# Tuning an antibody against ribosomal protein bL21

The target is large ribosomal subunit protein bL21 from the FCB group of bacteria: MYAIIKTGGTQFRVEQGMKLLVPHLAGEEGASHVFEDVLLVAKDDKVVVGHPFIEGIQVSAKIIEQSKGAKVVIFKRKRRKGYQRKTGHRQLQTWVQIEKIAKV

The starting antibody Fv, numbered sequentially along each chain, is: VH: QVQLTESGPGLVAPSQSLSITCTVSGFSLSENDIHWVRQPPGKGLEWLVVITGRGYKKYNSALKSRLSISKDNSKSQVFLKMNSLQTDDTAMYYCARQQTMDYWGQGTTLTVSS VL: DIELTQSPATLSVTPGDSVSLSCRASQSIEDNVHWYQQKSHESPRLLIKYATLLQSGIPSRFSGSGSGTDFTLSINSVETEDFGMYFCQQSEESPFTFGGGTKLEIK

Modelled complex:
């Protein structure tokens, strides 16, 4: 059994027990989080597809760790001189452990 | 800090309507489910209804004709209405967060009596 | 509706004893069972979710087991703060029914 969820603008394939790195989620380590934006659930060779989300299905998870991900470089081009500017920062990300793909 | 607080009328006459409010803090109603559960004095727990973050609703079918649920995400409030009250609707009424009910309010007592 | 039967109705123990509380479902609910503690004049508190998952902040002396129709909450070495009511709840299908409860009391 697996689901496709959407969080932080990105889709993820998830299964029970999986550890997953997602865009930042608010919460402390050990806190529960629920993903309601479930696009698809597949079980026993049957697939249910949402329009765009499946009503009555959620994916529950536990926050394991808050972290900083890979460095992201932002280009900014100033039109008056063709000037290029680089700024670097790390995006906040969250490790979660998938607990259940469940009916609500 | 995650917190839920119920407020309601306390005492209501038979055949009238109940309106109770769950006010939440420390989390967003747009991303979290709220369930209503009641407990008659000295008895067990009965699940009533859920409203999800996106507004999907599911009612206990035995009570569906008398129940309605709504919310205001910007006010962090969930509203439960129950019509045609009877004395056996006397109970403590709780709101709880999520399917696993990881946080509960303190409850509000409803007494239905002449 | 899925009926949950909890046994025993009352369990009298001395602090330090290890105990098991039973919850049986009228049909398979897989692992969609949750356990709550309710002390006198308090709201329920989540202990175990999805049959076996310990909630954050709950002492490790609590554990859950089972799948399908038979579920067990175990308390290893009961402490004085553990006395109270224990309820199971199923989330397989609405209405999301509760068991009748087991009272854990001091002997």
């Amino acid at each position: 059994m697996y689901a496709i969820i959407k969080t932080g603008g990105t889709q993820f394939r998830v299964e029970q027990g999986m550890k997953l790195l997602v865009p930042h989620l608010a919460g402390e380590e050990g806190a529960s989080h629920v993903f309601e934006d479930v696009l698809l659930v597949a079980k026993d060779d049957k697939v249910v597809v949402g329009h765009p989300f499946i009503e009555g299905i959620q994916v529950s998870a536990k926050i394991i760790e808050q972290s900083k991900g890979a460095k992201v470089v932002i280009f900014k081009r100033k039109r008056r001189k063709g000037y290029q500017r680089k700024t670097g920062h790390r995006q906040l990300q969250t490790w979660v452990q998938i607990e259940k793909i469940a009916k609500v | 800090q995650v917190q839920l607080t119920e407020s309601g009328p306390g005492l209501v006459a038979p055949s009238q309507s109940l309106s109770i409010t769950c006010t939440v803090s420390g989390f967003s109603l747009s991303e979290n489910d709220i369930h209503w559960v009641r407990q008659p004095p000295g008895k067990g727990l009965e699940w009533l209804v859920v409203i999800t973050g996106r507004g999907y609703k599911k009612y206990n079918s035995a009570l569906k004709s008398r129940l309605s649920i709504s919310k205001d995400n910007s006010k962090s409030q969930v509203f439960l209405k129950m019509n045609s009250l009877q004395t056996d609707d006397t109970a403590m009424y709780y709101c709880a967060r999520q399917q696993t009910m990881d946080y509960w309010g303190q409850g509000t007592t409803l007494t239905v009596s002449s | 509706d899925i009926e949950l039967t909890q046994s025993p109705a009352t369990l009298s123990v001395t602090p330090g004893d290890s105990v098991s509380l039973s919850c049986r479902a009228s049909q398979s609910i897989e692992d969609n069972v949750h356990w709550y503690q309710q002390k006198s004049h308090e709201s329920p508190r989540l202990l175990i979710k999805y049959a076996t998952l310990l909630q954050s902040g709950i002492p490790s002396r609590f554990s859950g087991s089972g799948s399908g129709t038979d579920f067990t909450l175990s308390i290893n070495s009961v402490e004085t703060e553990d006395f109270g009511m224990y309820f199971c709840q199923q989330s397989e299908e609405s209405p999301f029914t509760f068991g009748g409860g087991t009272k854990l009391e001091i002997k």

Every structure and outcome here is predicted from computer models of the interface, not measured.

## The heavy-chain CDR1 and CDR2 loops

What happens when heavy-chain G53K is paired with light-chain D31N? The modelled interface deteriorates sharply, so the starting design remains the current lead. In that design, the backbone of heavy-chain Gly53 hydrogen-bonds to target Glu36, and light-chain Asp31 forms a salt bridge with target Lys100. The mutant cannot be placed reliably on the target. Lysine may crowd the loop, and asparagine gives up a charge, but their effects cannot be separated.

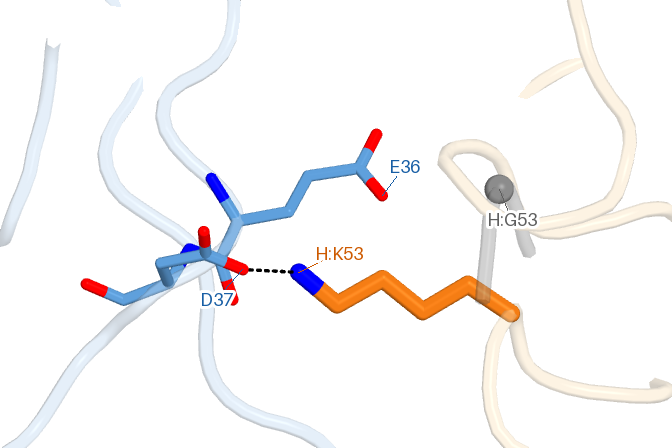
Heavy-chain G53K beside target Glu36 and Asp37, with the old side chain in gray, the new one in orange and target residues in blue. These views use one predicted model apiece and draw its polar contacts as dashes; some don't hold up in repeat predictions, and the text doesn't count them.

Does heavy-chain L29V make a difference? It performs about the same in silico and is not kept. Neither leucine nor the smaller valine makes steady contact with the target from this CDR1 position.

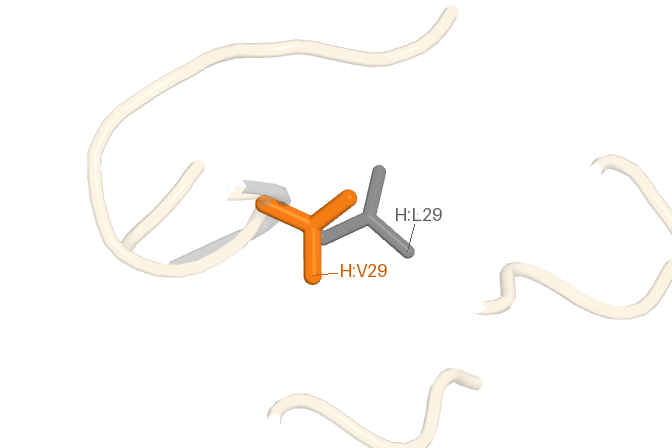
Heavy-chain L29V, with no target residue near enough to draw.

## The light-chain CDR1 and CDR3 loops

What about shortening an acid with light-chain E30D? The computed result is essentially unchanged, and glutamate stays. Light-chain Glu30 forms a salt bridge with target Lys43, whereas aspartate pairs with target Lys100. Exchanging one lysine partner for another appears to be an even trade.

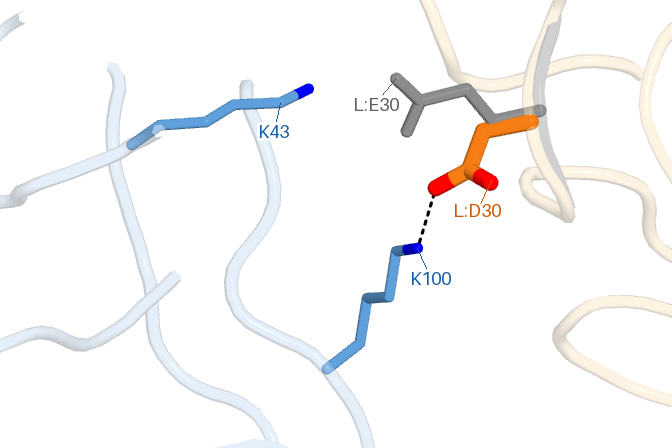
Light-chain E30D with target Lys43 and Lys100.

How does light-chain S91T fare? It outperforms the starting design in silico and becomes the current lead. Serine and threonine both only graze target Lys103, so direct contact does not explain the gain. Elsewhere, light-chain Glu30 gains a salt bridge to target Lys100, light-chain Asp31 hydrogen-bonds to target Gln16, and light-chain Lys49 settles against target Glu99, while hydrogen bonds to target Ser32 and the Glu36 backbone are lost. The extra methyl group may subtly reposition the neighboring loops.

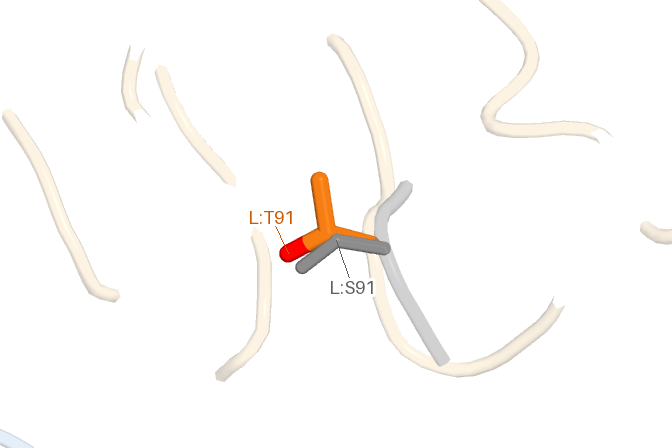
Light-chain S91T, with no target residue close enough to show.

## Around target Glu36, Glu55 and Lys100

Can histidine stand in for tyrosine in heavy-chain Y56H? The mutation is computed to be strongly unfavorable. Heavy-chain Tyr56, in CDR2, lies against target Glu55, Gly56 and Val104, while histidine only brushes Glu55. The smaller ring probably cannot cover the same surface.

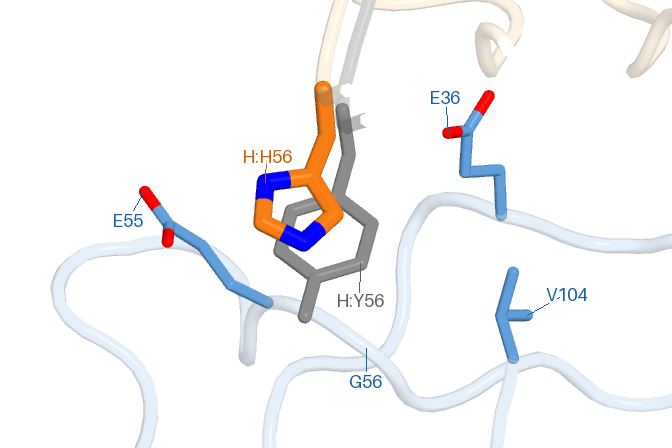
Heavy-chain Y56H with target Glu36, Glu55, Gly56 and Val104.

What do the heavy-chain mutations R54Y and Q98Y do together? The mutant underperforms the current lead in silico. Heavy-chain Tyr54 retains arginine's packing against target Glu36 and Phe53, but replaces the salt bridge to target Asp37 with a hydrogen bond and packing. Heavy-chain Tyr98 keeps contact with target Val34 and adds Ser32. The lost charge pair may outweigh the added packing, though neither mutation is tested alone.

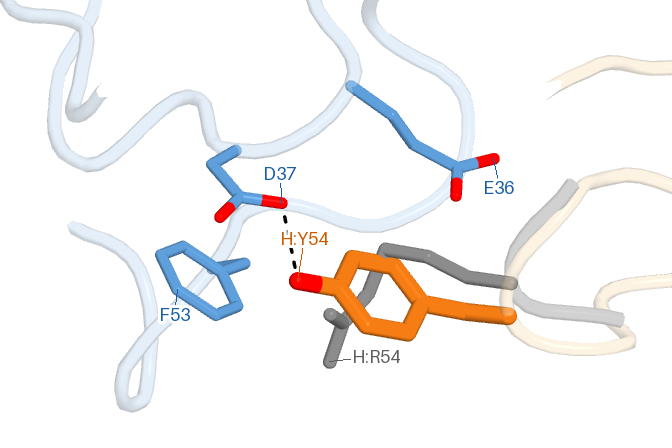
Heavy-chain R54Y with target Glu36, Asp37 and Phe53.

How about heavy-chain V50I with light-chain Y50E? The modelled interface deteriorates badly. The isoleucine rests more fully against target Val104. However, light-chain Tyr50 hydrogen-bonds to target Ser60 and lies across Glu99 and Lys100, and glutamate retains only the Lys100 packing. Replacing that ring with an acid near target Glu99 is a plausible cause.

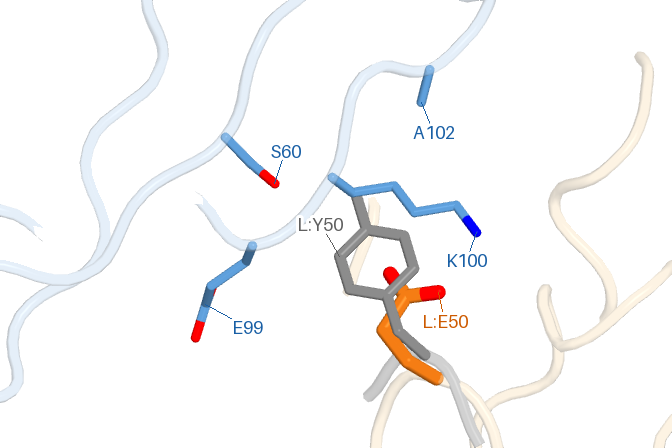
Light-chain Y50E with target Ser60, Glu99, Lys100 and Ala102.

Does lengthening an acid with heavy-chain D33E matter? It does, and the change is computed to be unfavorable. Heavy-chain Asp33 hydrogen-bonds to target Gln58 but sits near the like charge of target Glu36. Glutamate keeps the bond and avoids that close approach, so the contacts do not explain the decline.

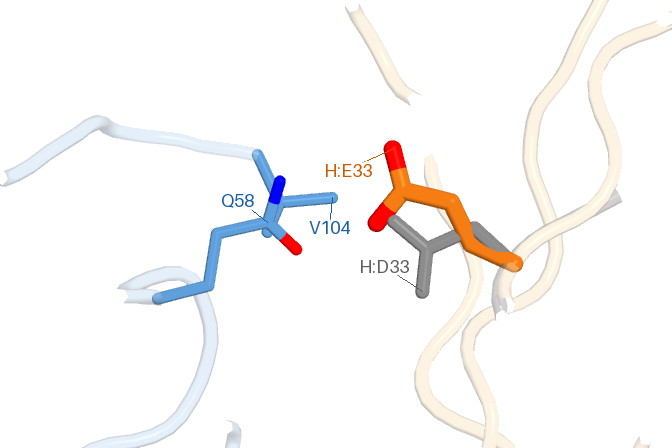
Heavy-chain D33E with target Gln58 and Val104.

What if heavy-chain T52S removes a methyl group from CDR2? This mutant underperforms in silico. Serine preserves the hydrogen bond to target Glu36 but loses threonine's packing against target Val104. The position seems to use both the hydroxyl and the methyl.

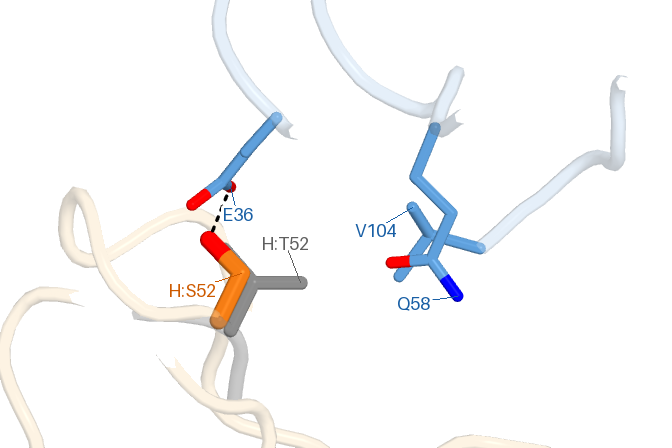
Heavy-chain T52S with target Glu36, Gln58 and Val104.

How does the same loop respond to heavy-chain T52P plus Y56Q? The pair is computed to be highly unfavorable, and no reliable bound arrangement emerges. Proline lacks the hydroxyl that bonds to target Glu36, and glutamine lacks the ring that covers target Glu55, Gly56 and Val104. Either loss could be responsible.

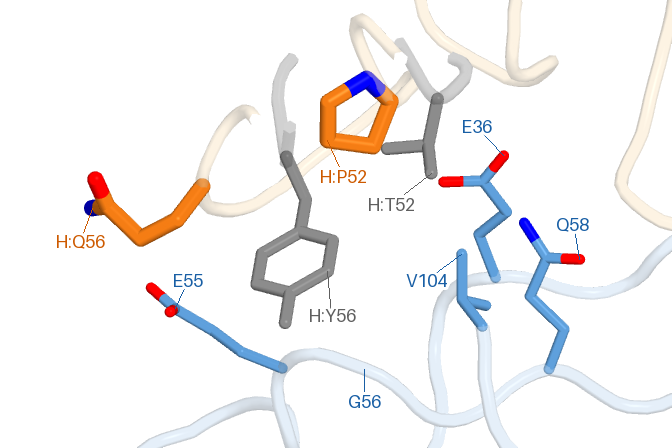
Heavy-chain T52P and Y56Q with target Glu36, Glu55, Gly56, Gln58 and Val104.

What comes of removing a charge with light-chain D31Q? The mutant roughly ties the current lead in silico and is not adopted. Aspartate's hydrogen bond to target Gln16 and salt bridge to target Lys100 both fade to glancing contacts. Light-chain Glu30 also pairs with that lysine, which may cushion the loss.

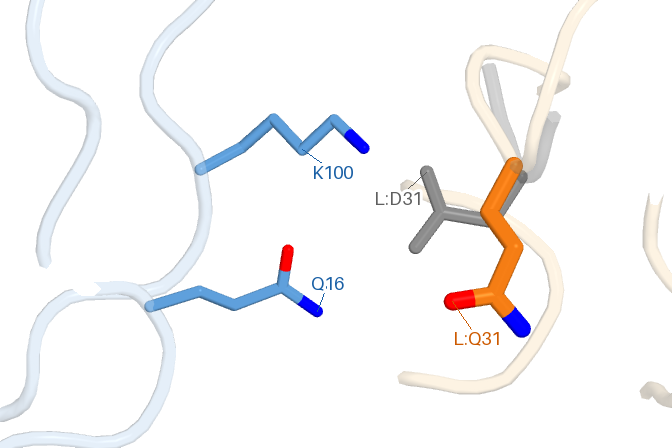
Light-chain D31Q with target Gln16 and Lys100.

Is there room for heavy-chain G53F? Apparently not: the modelled interface deteriorates severely. The lead's glycine bonds through its backbone to target Glu36, whereas the mutant finds no dependable placement. Together with the earlier lysine mutant, this suggests that the turn needs glycine's small size or backbone flexibility.

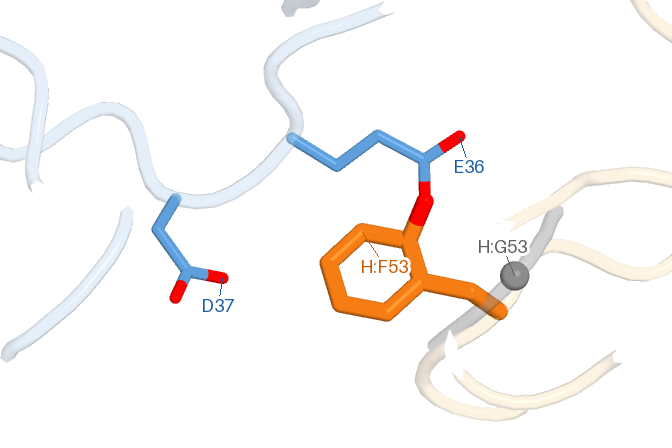
Heavy-chain G53F with target Glu36 and Asp37.

## The target's C-terminal stretch and its neighbors

What happens when both CDR3 loops change, through heavy-chain Q99H and light-chain F96W? The combination underperforms in silico. Histidine keeps the hydrogen bond to the backbone of target Lys103, and tryptophan still rests against target Val104. But heavy-chain Tyr56 loses contact with that valine, and light-chain CDR1 loses bonds to target Gln16 and Lys100. The bulkier residues may displace their neighbors.

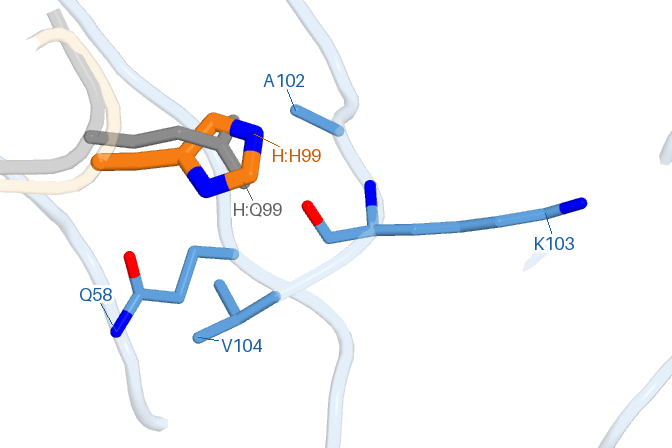
Heavy-chain Q99H with target Gln58, Ala102, Lys103 and Val104.

How do heavy-chain Y56W and light-chain Y50T fare as a pair? They are computed to be very unfavorable. Tryptophan keeps the packing against target Glu55 but not Gly56 or Val104, suggesting that ring shape matters as well as size. Threonine gives up target Ser60 and Glu99 and scarcely reaches Lys100. Both sites lose contact, so both may contribute.

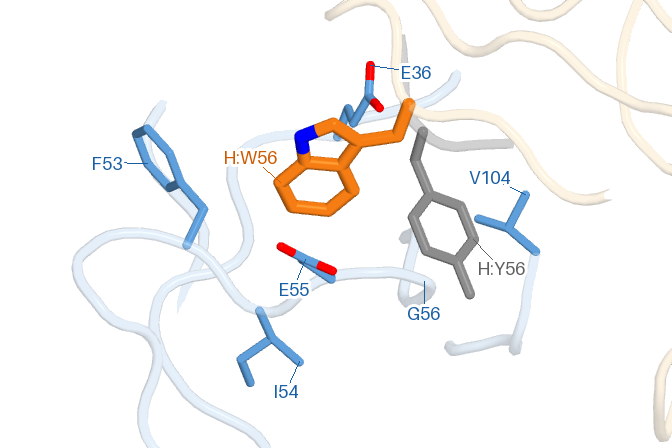
Heavy-chain Y56W with target Glu36, Phe53, Ile54, Glu55, Gly56 and Val104.

And the heavy-chain glutamates Y56E and D102E? The modelled interface deteriorates steeply. Heavy-chain Glu102 gains a hydrogen bond to target Ser32, and heavy-chain Glu56 bonds to the backbone of target Gly56. Yet the tyrosine ring is gone, and a negative charge now sits beside target Glu55. Repulsion and lost packing probably outweigh the new bonds.

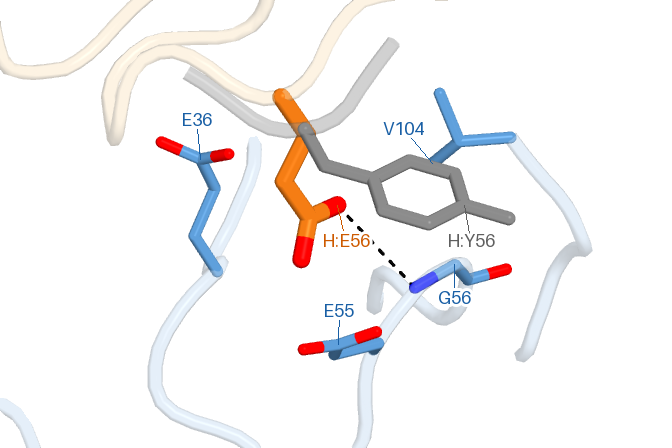
Heavy-chain Y56E with target Glu36, Glu55, Gly56 and Val104.

Does a positive charge suit CDR2 in light-chain Y50K? No, it underperforms by a wide margin in silico. Lysine loses the hydrogen bond to target Ser60 and only skims Glu99 and Lys100. Mutants carrying glutamate, threonine or lysine here all fare poorly, which points to tyrosine's ring and hydroxyl mattering more than charge.

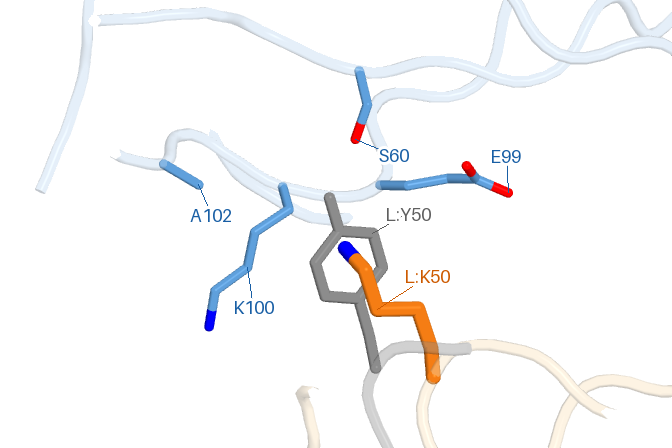
Light-chain Y50K with target Ser60, Glu99, Lys100 and Ala102.

What does heavy-chain Q99P do in CDR3? The modelled interface improves, and this mutant becomes the current lead. Proline gives up glutamine's hydrogen bond to the backbone of target Lys103 and nestles against target Val34 instead. Light-chain Glu92 also loses its salt bridge to target Lys103. Nonpolar contact, perhaps helped by a stiffer loop, seems to more than repay those losses.

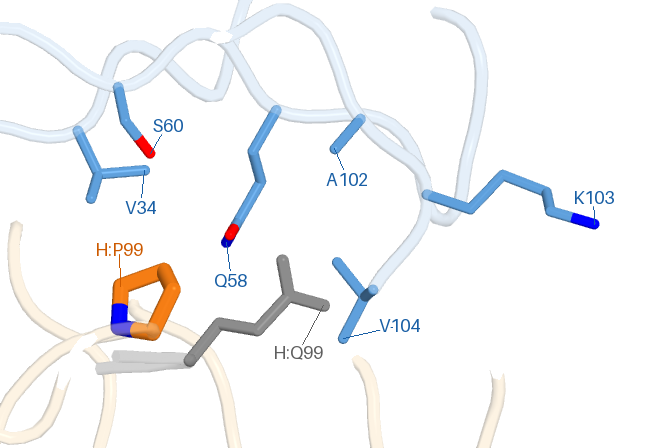
Heavy-chain Q99P with target Val34, Gln58, Ser60, Ala102, Lys103 and Val104.

What follows from adding charges with light-chain N32D and F96R? The pair is computed to be favorable, and both mutations are kept. Light-chain Asp32 forms a salt bridge with target Lys100, which asparagine hardly reaches. Light-chain Arg96 has less contact with target Val104 than phenylalanine does. The salt bridge is an appealing explanation, but no mutant isolates it.

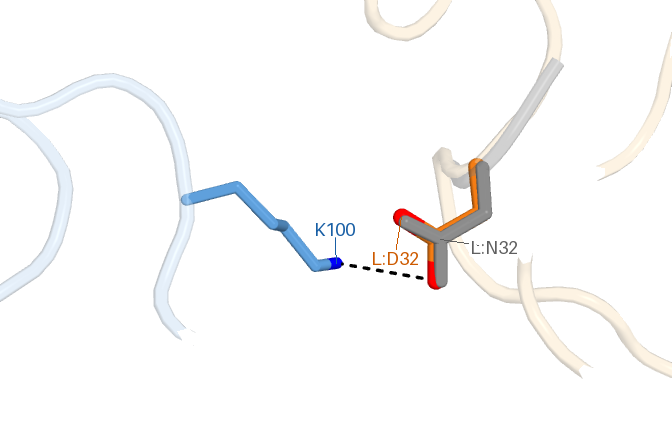
Light-chain N32D with target Lys100.

## The whole interface

The best design carries heavy-chain Q99P and light-chain N32D, S91T and F96R. It far outperforms the starting antibody in silico, and its interface is predicted with confidence.

Its sequence is: VH: QVQLTESGPGLVAPSQSLSITCTVSGFSLSENDIHWVRQPPGKGLEWLVVITGRGYKKYNSALKSRLSISKDNSKSQVFLKMNSLQTDDTAMYYCARQPTMDYWGQGTTLTVSS VL: DIELTQSPATLSVTPGDSVSLSCRASQSIEDDVHWYQQKSHESPRLLIKYATLLQSGIPSRFSGSGSGTDFTLSINSVETEDFGMYFCQQTEESPRTFGGGTKLEIK

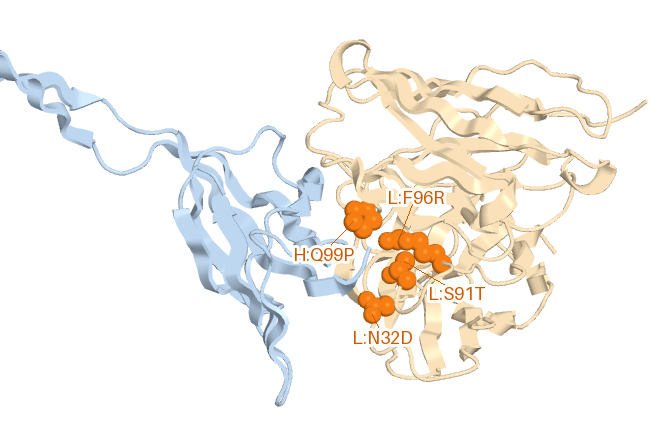
The final complex, with the target in pale blue, the antibody in pale orange and side chains that differ from the start as orange spheres.

On the heavy chain, the predictions favor leaving the CDR2 contacts intact. That means Thr52 for its hydroxyl and methyl, Gly53 for its close backbone approach to target Glu36, and Tyr56 to cover target Glu55, Gly56 and Val104. Heavy-chain Arg54 probably earns its place by pairing with target Asp37. Outside that loop, heavy-chain position 33 prefers aspartate to glutamate, and position 99 benefits from proline against target Val34.

On the light chain, the predictions favor Tyr50 across target Ser60, Glu99 and Lys100, threonine at position 91, and an acidic CDR1 facing target Lys43 and Lys100. That acidic patch tolerates some change at light-chain positions 30 and 31, while Asp32 is supported only in combination with Arg96.

The changes to avoid, according to the models, are bulk at heavy-chain position 53 and replacement of heavy-chain Tyr56 or light-chain Tyr50. Even mutants that gain hydrogen bonds fall far behind when either ring is lost.